# A nanobody against the Gnk2-homologous domain of Arabidopsis cysteine-rich receptor-like protein kinase 14

The starting design is a 124-residue nanobody that sits across a helical face and nearby loops of its target, the Gnk2-homologous domain of cysteine-rich receptor-like protein kinase 14 from Arabidopsis thaliana. All structures here are models, so every effect on binding is a prediction, not a measurement.

Target sequence: QECGKTGFFVPQSRYETNRGLLLSSLPSNVSARGGFYNSSIGQGPDRVYALGMCIEGAEPDVCSDCIEYASNLLLDTCLNQTEGLAWPEKRILCMVRYSNSSF

Starting nanobody: QVQLVESGGGLVQTGDSLRLSCAASGRTRLPVTAGWFRQAPGKERELVAAISYSGRRKYYADFAKGRFTISRDNAKNMLYLRMSSLKPEDTAVYYCAANQNAELTIDPEEYEYWGQGTQVTVSS

Predicted starting complex, target first:
């Protein structure tokens, strides 16, 4: 994974809460929409944007599982950065990105 | 690097139950796919069970179906194997293994990380 280097949020902030909620929604939403989903939650400085995607043709359960892994990796390793990107390193079956700026 | 450590092996009698545990050592995280293999003397290492990251997908070898249960606790970074109705033919060294592939596999060559093994011996 890669964590952003230029922006940081305060622990237990609204941004952190919104990041958690949005990332936790990705596994079901990405798999239900054929392997691509972007969305946002919050307003102003607390708004978080996220994207999840799986490779074309991935089975829905495999896609959902991969997105869940990548999302939790970000939550565990990008502790207070406003941006992050994760994927499983050996086979890139999916990726998850979040940011404080739209993309 | 992920390093895996098994525990819970031992000597039991036919019909007993035993629970194996596997922890990722240090500050590492259990990879996407995790599983248990076993190897009896003179035999090749064989898959016992595998589990996906979410736990929603599981695979069991035929000899394990109905008797063994694989589970994981991602918050604790732990993998488990509950073995019940144990038989002498279950005697083997049991290994925890994991890889970053989200698809489950029975092929030991696909697993990147291995524990040192824990001995399970089932007496008649």
């Amino acid at each position: 994974q890669e964590c952003g280097k230029t922006g940081f949020f305060v622990p237990q902030s609204r941004y952190e809460t919104n990041r958690g909620l949005l990332l936790s929604s990705l596994p079901s939403n990405v798999s239900a929409r054929g392997g691509f989903y972007n969305s946002s939650i919050g307003q102003g400085p607390d708004r978080v944007y996220a994207l999840g995607m799986c490779i074309e043709g991935a089975e829905p359960d495999v896609c959902s599982d991969c997105i869940e892994y990548a999302s939790n990796l970000l939550l565990d390793t990008c502790l207070n950065q406003t941006e992050g990107l994760a994927w499983p390193e050996k086979r890139i079956l999916c990726m998850v990105r979040y940011s404080n700026s739209s993309f | 690097q992920v390093q895996l450590v098994e525990s819970g092996g031992g000597l039991v009698q036919t019909g007993d139950s035993l629970r194996l545990s596997c922890a990722a050592s240090g500050r590492t995280r259990l990879p996407v796919t995790a599983g248990w293999f076993r190897q009896a003397p003179g035999k090749e290492r064989e898959l016992v069970a595998a589990i996906s990251y979410s736990g929603r997908r599981k695979y069991y070898a035929d000899f394990a179906k109905g008797r063994f249960t694989i589970s994981r606790d991602n918050a604790k970074n732990m993998l488990y194997l509950r073995m019940s109705s144990l038989k002498p033919e279950d005697t083997a060294v049991y290994y925890c293994a994991a890889n970053q592939n989200a698809e489950l596999t029975i092929d030991p060559e696909e697993y990147e990380y291995w524990g040192q093994g824990t001995q399970v011996t089932v007496s008649s």

Residues are numbered sequentially along each chain, not by an antibody scheme. In CDR1, R29 forms a salt bridge with target D76, and V32 rests on target Y69. CDR2 faces an acidic stretch of helix. S52 and S54 hydrogen-bond to target D65, while Y53 lies against E68 and Y69 and hydrogen-bonds to N72. R56 engages target S64 and E68, and R57 engages V62 and D65. In CDR3, Q100 hydrogen-bonds to target Y69, N101 rests on R91, E103 touches V62, and E112 pairs with K90.

Each mutant is built on and compared with the baseline, the best design so far. All mutations are in the nanobody.

Mutant 1. N101→L in CDR3 is predicted to be neutral. Leucine lies against target R91 just as asparagine does, which suggests that this contact does not depend on the amide group. The starting design remains the baseline.

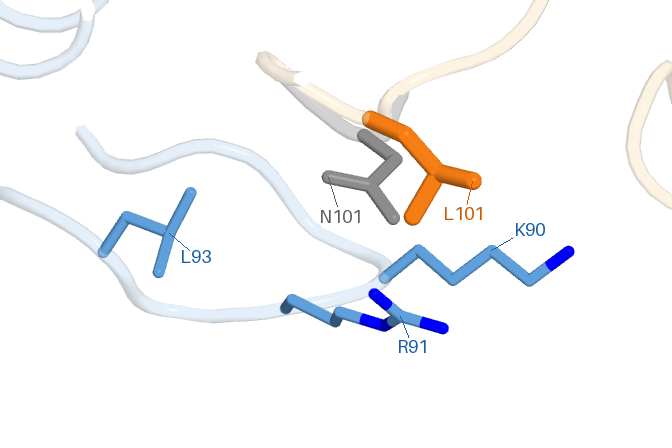
N101→L near target K90, R91 and L93, with the old side chain in gray, the new one in orange and target residues in blue. Only one of the repeated predictions is pictured each time, with dashes for its possible hydrogen bonds; the text follows the consensus of the predictions, so the two can differ.

Mutant 2. With V32→I in CDR1, predicted affinity rises sharply. Valine reaches only target Y69, whereas isoleucine, one carbon larger, also reaches C66 and P88. The likely benefit is better filling of a nonpolar patch between the helix and the neighboring loop. Elsewhere, nanobody Y53 gains contact with target D65, and R56 loses its salt bridge to E68. This mutant becomes the baseline.

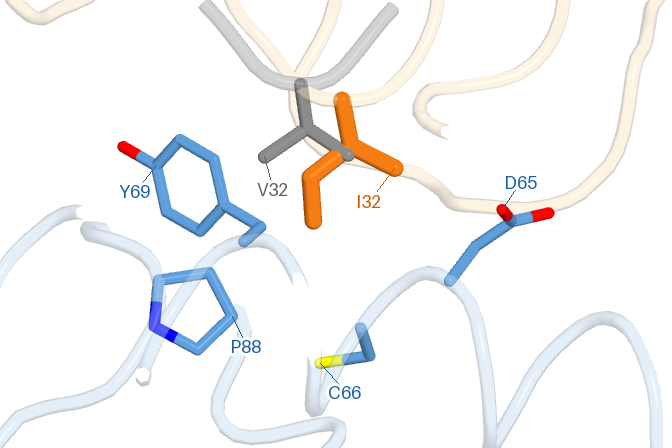
V32→I with target D65, C66, Y69 and P88.

Mutant 3. E110→D in CDR3 leaves predicted affinity about the same. Neither side chain holds a lasting contact with the target, so shortening the acid has little to disturb. The baseline keeps E110.

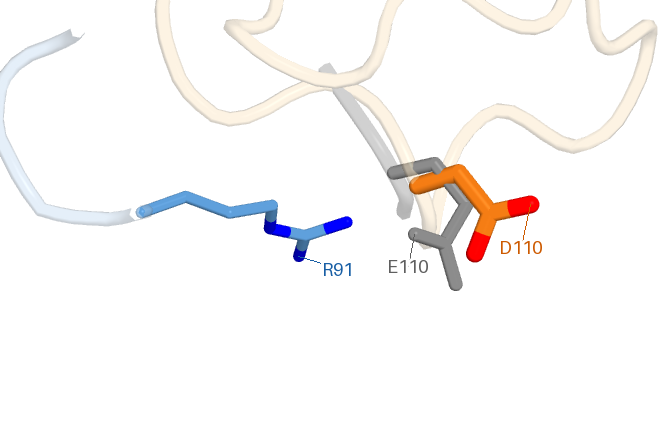
E110→D with target R91.

Mutant 4. N101→D is predicted to have no appreciable effect on binding. Aspartate turns the contact with target R91 into a salt bridge. Nanobody E103 also pairs with R91, N99 hydrogen-bonds to target K90, and R56 regains E68, while the Y53 contact with target D65 and the Q100 hydrogen bond to Y69 disappear. The losses may offset the gains, or the new charge pairs may be worth little more than the water they displace. The mutation is not kept.

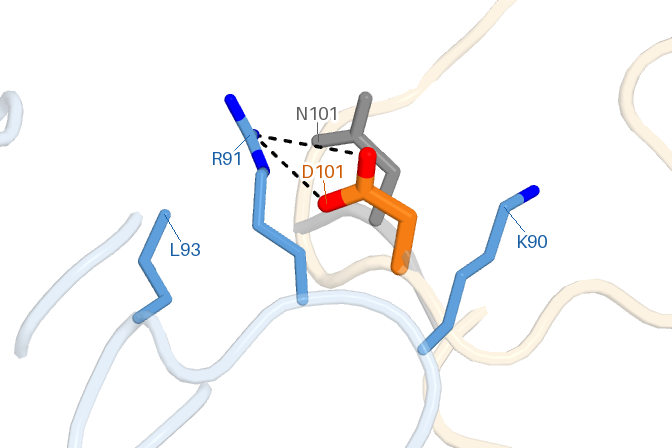
N101→D with target K90, R91 and L93.

Mutant 5. S54→T in CDR2 is predicted to diminish binding. Threonine retains serine's backbone and side-chain hydrogen bonds to target D65 and adds packing against D65 and E68. Nanobody E110 also picks up target K90, though Y53 loses its contact with D65. These contacts do not readily explain the decline; one possibility is that a branched side chain crowds the acidic helix. S54 stays.

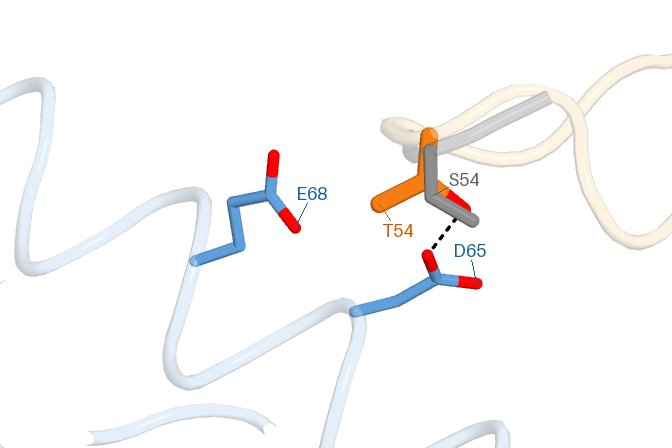
S54→T with target D65 and E68.

Mutant 6. The CDR2 mutant R57→L is predicted to bind more weakly. Leucine keeps the contact with target V62 and adds D61, but it cannot replace arginine's salt bridge to D65. Neighboring contacts shift too, with nanobody R56 regaining target E68 and Q100 losing Y69. The probable cost is the removal of a positive charge beside two target aspartates, and the baseline retains R57.

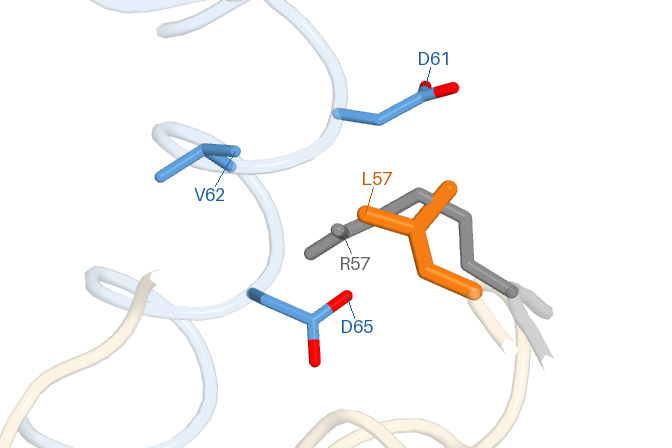
R57→L with target D61, V62 and D65.

Mutant 7. L30→W in CDR1 is expected to reduce affinity. Leucine only grazes target Y69, and the much larger tryptophan does no more. Elsewhere, nanobody R56 and E103 gain salt bridges and Y53 loses its contact with target D65. The contacts give no clear cause, although the bulky ring may disturb the shape of CDR1. The mutation is dropped.

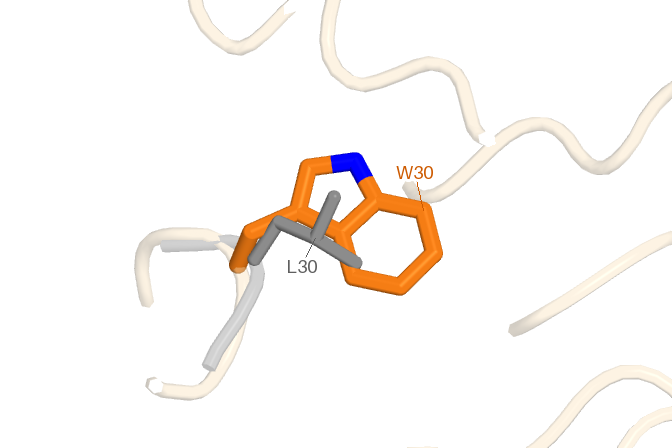
L30→W, with no target residue near enough to be drawn.

Mutant 8. A102→V in CDR3 is predicted to boost binding. Alanine touches target V62, while valine instead settles against C66, P88 and L93. Nanobody R56 and E103 gain salt bridges to target E68 and R91, and N101 now rests on K90. The Y53 contact and S54 backbone hydrogen bond to target D65 are lost, as is the Q100 hydrogen bond to Y69. As in mutant 2, a modestly larger aliphatic side chain reaches the patch around C66 and P88, and burying that surface plausibly outweighs the losses. The new baseline carries I32 and V102.

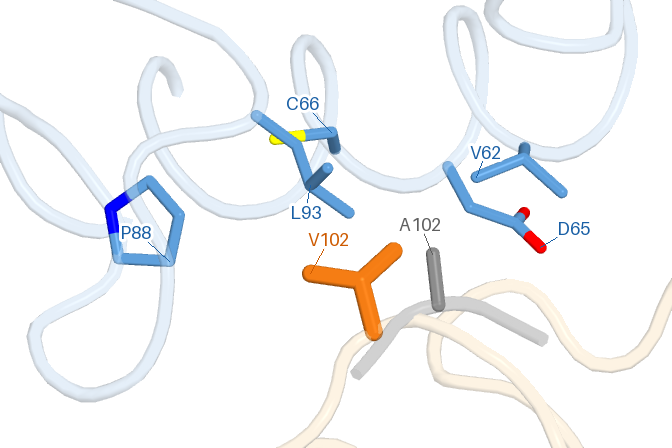
A102→V with target V62, D65, C66, P88 and L93.

Mutant 9. When R56→K in CDR2 is combined with N101→G in CDR3, predicted affinity falls steeply. In the baseline, R56 hydrogen-bonds to target S64 and forms salt bridges with D65 and E68. Lysine keeps the charge but only brushes S64, perhaps because it lacks arginine's reach and broad guanidinium group. Glycine gives up most of the contact with target K90 and may loosen CDR3, where E103 loses target V62. Either mutation could be responsible, and neither is kept.

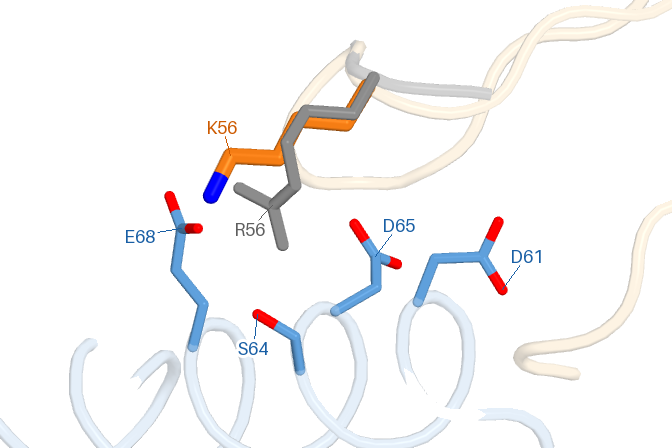
R56→K with target D61, S64, D65 and E68.

Mutant 10. Together, P31→I in CDR1 and N101→L in CDR3 are expected to enhance affinity. Proline has no lasting target contact and isoleucine only skims Y69, while leucine rests on target K90 as asparagine does. The clearer change is at nanobody R29, which trades its salt bridge with target D76 for a backbone hydrogen bond to Y69. Removing proline may let CDR1 settle differently on the helix. N101→L alone is predicted to be neutral in mutant 1, but that is a different background, so the credit stays with the pair. Both mutations enter the baseline.

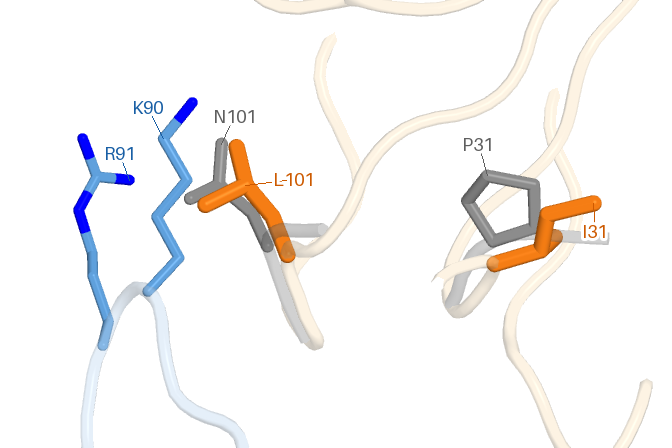
N101→L and P31→I, with target K90 and R91.

Mutant 11. The CDR2 double mutant S54→H, R57→V is predicted to bind much more weakly. Histidine keeps a backbone hydrogen bond to target D65 but turns its side chain to E68. Valine touches only target D61, abandoning arginine's packing on V62 and D65 and its salt bridge to D65. New contacts from nanobody E110 and E112 to target K90 evidently do not compensate. The shares cannot be separated, but the result agrees with mutants 5 and 6, which also enlarge residue 54 or remove the charge at 57. The baseline is unchanged.

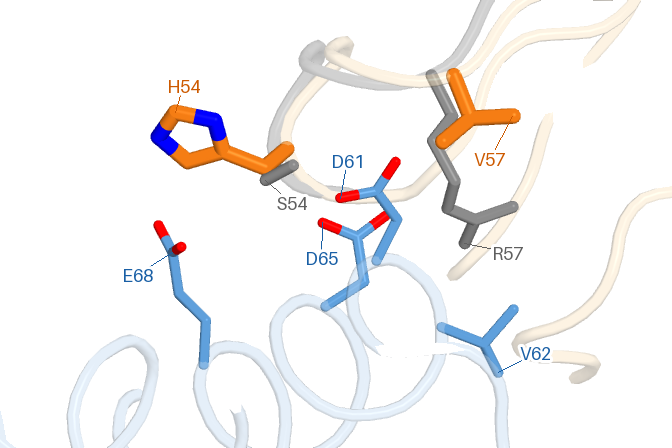
R57→V and S54→H with target D61, V62, D65 and E68.

Mutant 12. R57→Y in CDR2 with E103→Y in CDR3 is predicted to be strongly deleterious. Y57 lies against target D61 and D65 but loses the salt bridge and the V62 contact. Y103 hydrogen-bonds to target R91 in place of glutamate's packing on V62 and L93. Nanobody Y53 and S54 gain backbone hydrogen bonds to target D65, yet both mutated positions let go of V62. Lost charge pairing and lost packing probably both matter, and neither tyrosine is adopted.

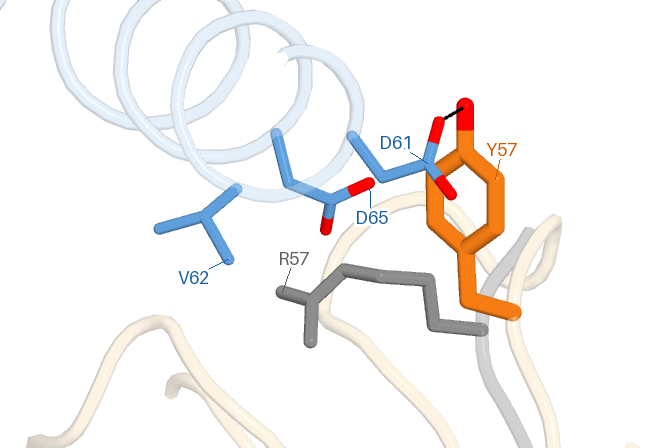
R57→Y with target D61, V62 and D65.

Mutant 13. E112→D in CDR3 makes little difference to predicted affinity. The shorter acid still forms the salt bridge with target K90, presumably because the flexible lysine can adjust. The baseline keeps E112.

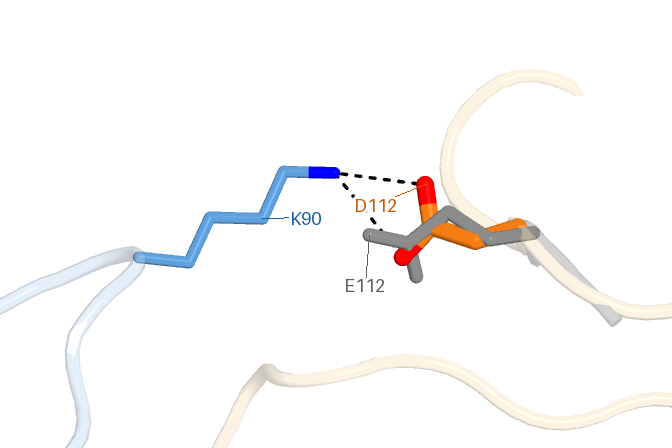
E112→D with target K90.

Mutant 14. With I32→V in CDR1 and Y53→R in CDR2, predicted affinity falls. Both isoleucine and valine touch target Y69 in this background. Arginine forms a salt bridge with target E68 but forfeits tyrosine's packing on E68 and Y69 and its hydrogen bond to N72. Nanobody S52 loses target D65, and CDR1 shifts, with R29 leaving Y69 and L73 for N72 and R27 pairing with D76. Because I32→V undoes the mutation of mutant 2, the decline cannot be assigned to Y53→R alone. Neither is carried forward.

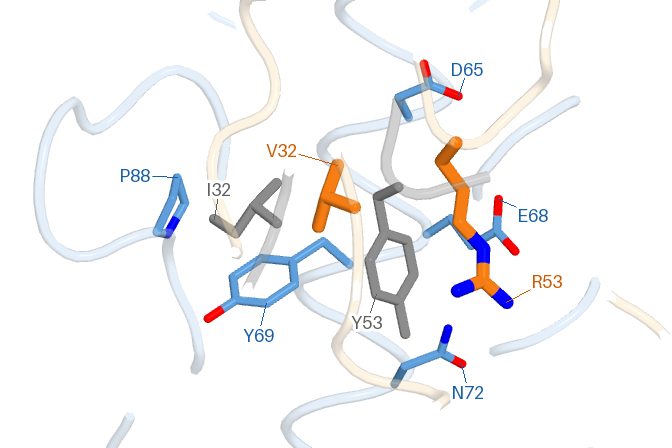
Y53→R and I32→V with target D65, E68, Y69, N72 and P88.

Mutant 15. R29→I in CDR1 is predicted to be neutral. Isoleucine preserves the backbone hydrogen bond to target Y69 and the packing on L73, losing only T77. With the D76 salt bridge already gone, this position seems to need its backbone and some nonpolar surface more than a charge. R29 remains in the baseline.

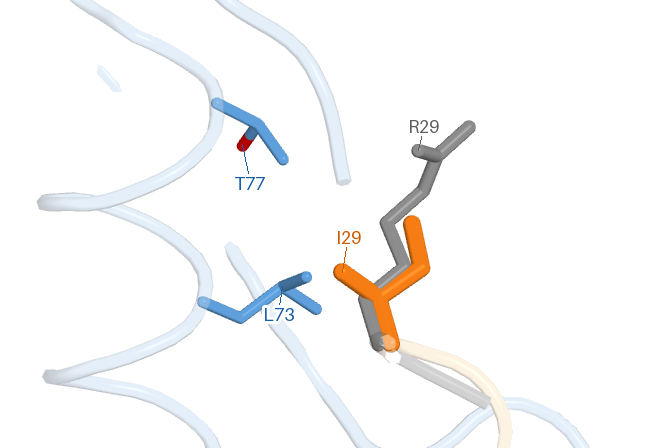
R29→I with target L73 and T77.

Mutant 16. After T105→Q in CDR3, predicted affinity is essentially unchanged. Neither polar side chain has a persistent target contact, so the position appears to lie outside the interface. The mutation is not retained.

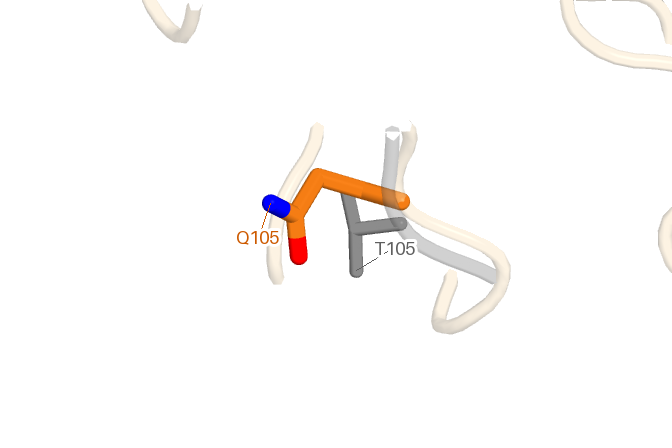
T105→Q, with no target residue close enough to appear.

Mutant 17. Combining R29→I with E112→D has no clear effect on predicted binding. I29 again holds target Y69 through its backbone and touches L73 but not T77, and D112 still pairs with K90. Each behaves as it does alone, and the baseline stands.

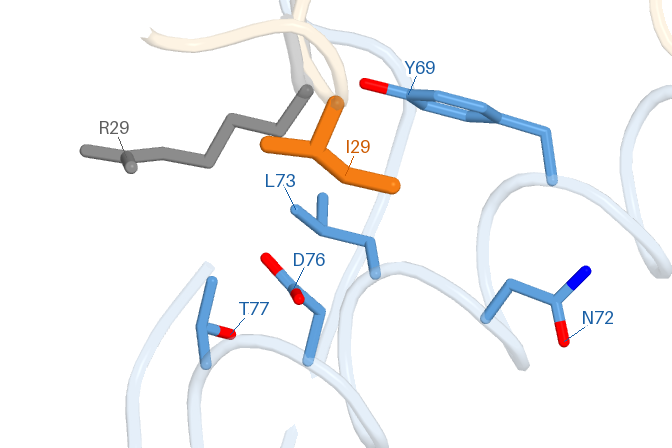
R29→I with target Y69, N72, L73, D76 and T77.

Mutant 18. R29→I paired with K58→T in CDR2 is predicted to bind about as tightly as the baseline. Here isoleucine matches arginine's contacts with target Y69, L73 and T77. Neither lysine nor threonine at 58 engages the target steadily, which suggests that this charge, unlike that of neighboring R57, is dispensable. Neither mutation is kept.

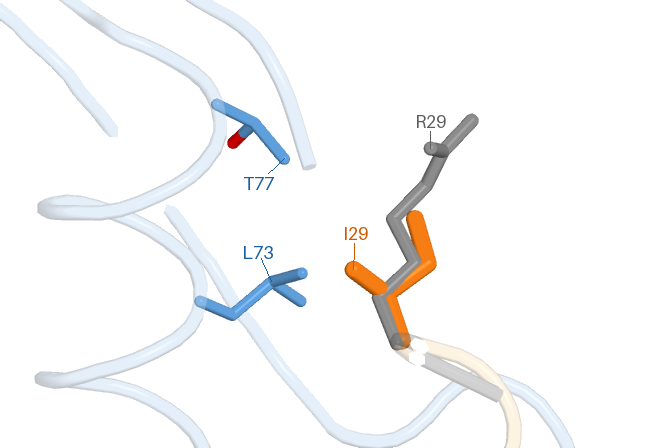
R29→I with target L73 and T77.

The best design overall is mutant 10, which carries P31→I, V32→I, N101→L and A102→V. It is predicted to bind far more tightly than the starting design, and its interface is modeled with confidence.

Final nanobody: QVQLVESGGGLVQTGDSLRLSCAASGRTRLIITAGWFRQAPGKERELVAAISYSGRRKYYADFAKGRFTISRDNAKNMLYLRMSSLKPEDTAVYYCAANQLVELTIDPEEYEYWGQGTQVTVSS

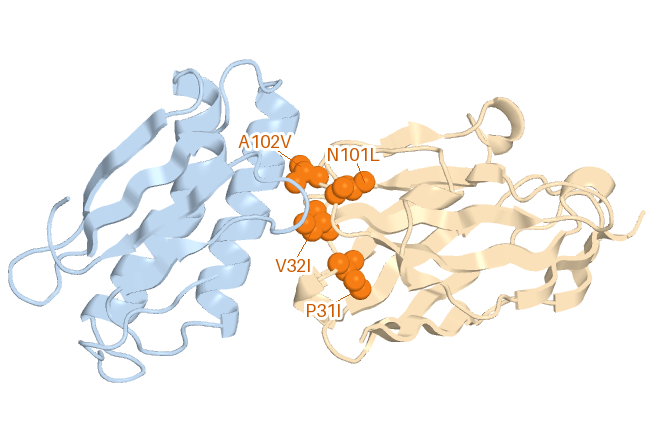
The whole final complex, with the target in pale blue, the nanobody in pale orange and side chains that differ from the start as orange spheres.

For this target, the predictions favor compact aliphatic side chains on the nonpolar patch formed by C66, Y69, P88 and L93. Nanobody I32 and V102 are the clearest examples; in the final model I32 covers Y69 and V102 covers the rest. They also favor I31 and L101 as a pair, although position 101 by itself accepts asparagine, leucine or aspartate in the earlier backgrounds.

On the acidic helix, the predictions favor the original CDR2: small hydroxyl side chains at 52 and 54 for target D65, tyrosine at 53 across E68, Y69 and N72, and arginines at 56 and 57. The case is most direct for S54 and R57. Y53 and R56 are changed only in double mutants, as is E103, which rests on target V62 and L93, and S52 is untested. At the edges, either acid at nanobody 112 serves target K90, arginine or isoleucine suits 29, and positions 58, 105 and 110 tolerate the substitutions tried.

The predictions argue against removing the charge at 57, enlarging residue 54 or placing tryptophan at 30. They also give little reason to pursue extra salt bridges to target K90 and R91, which appear in several mutants with no rise in predicted affinity.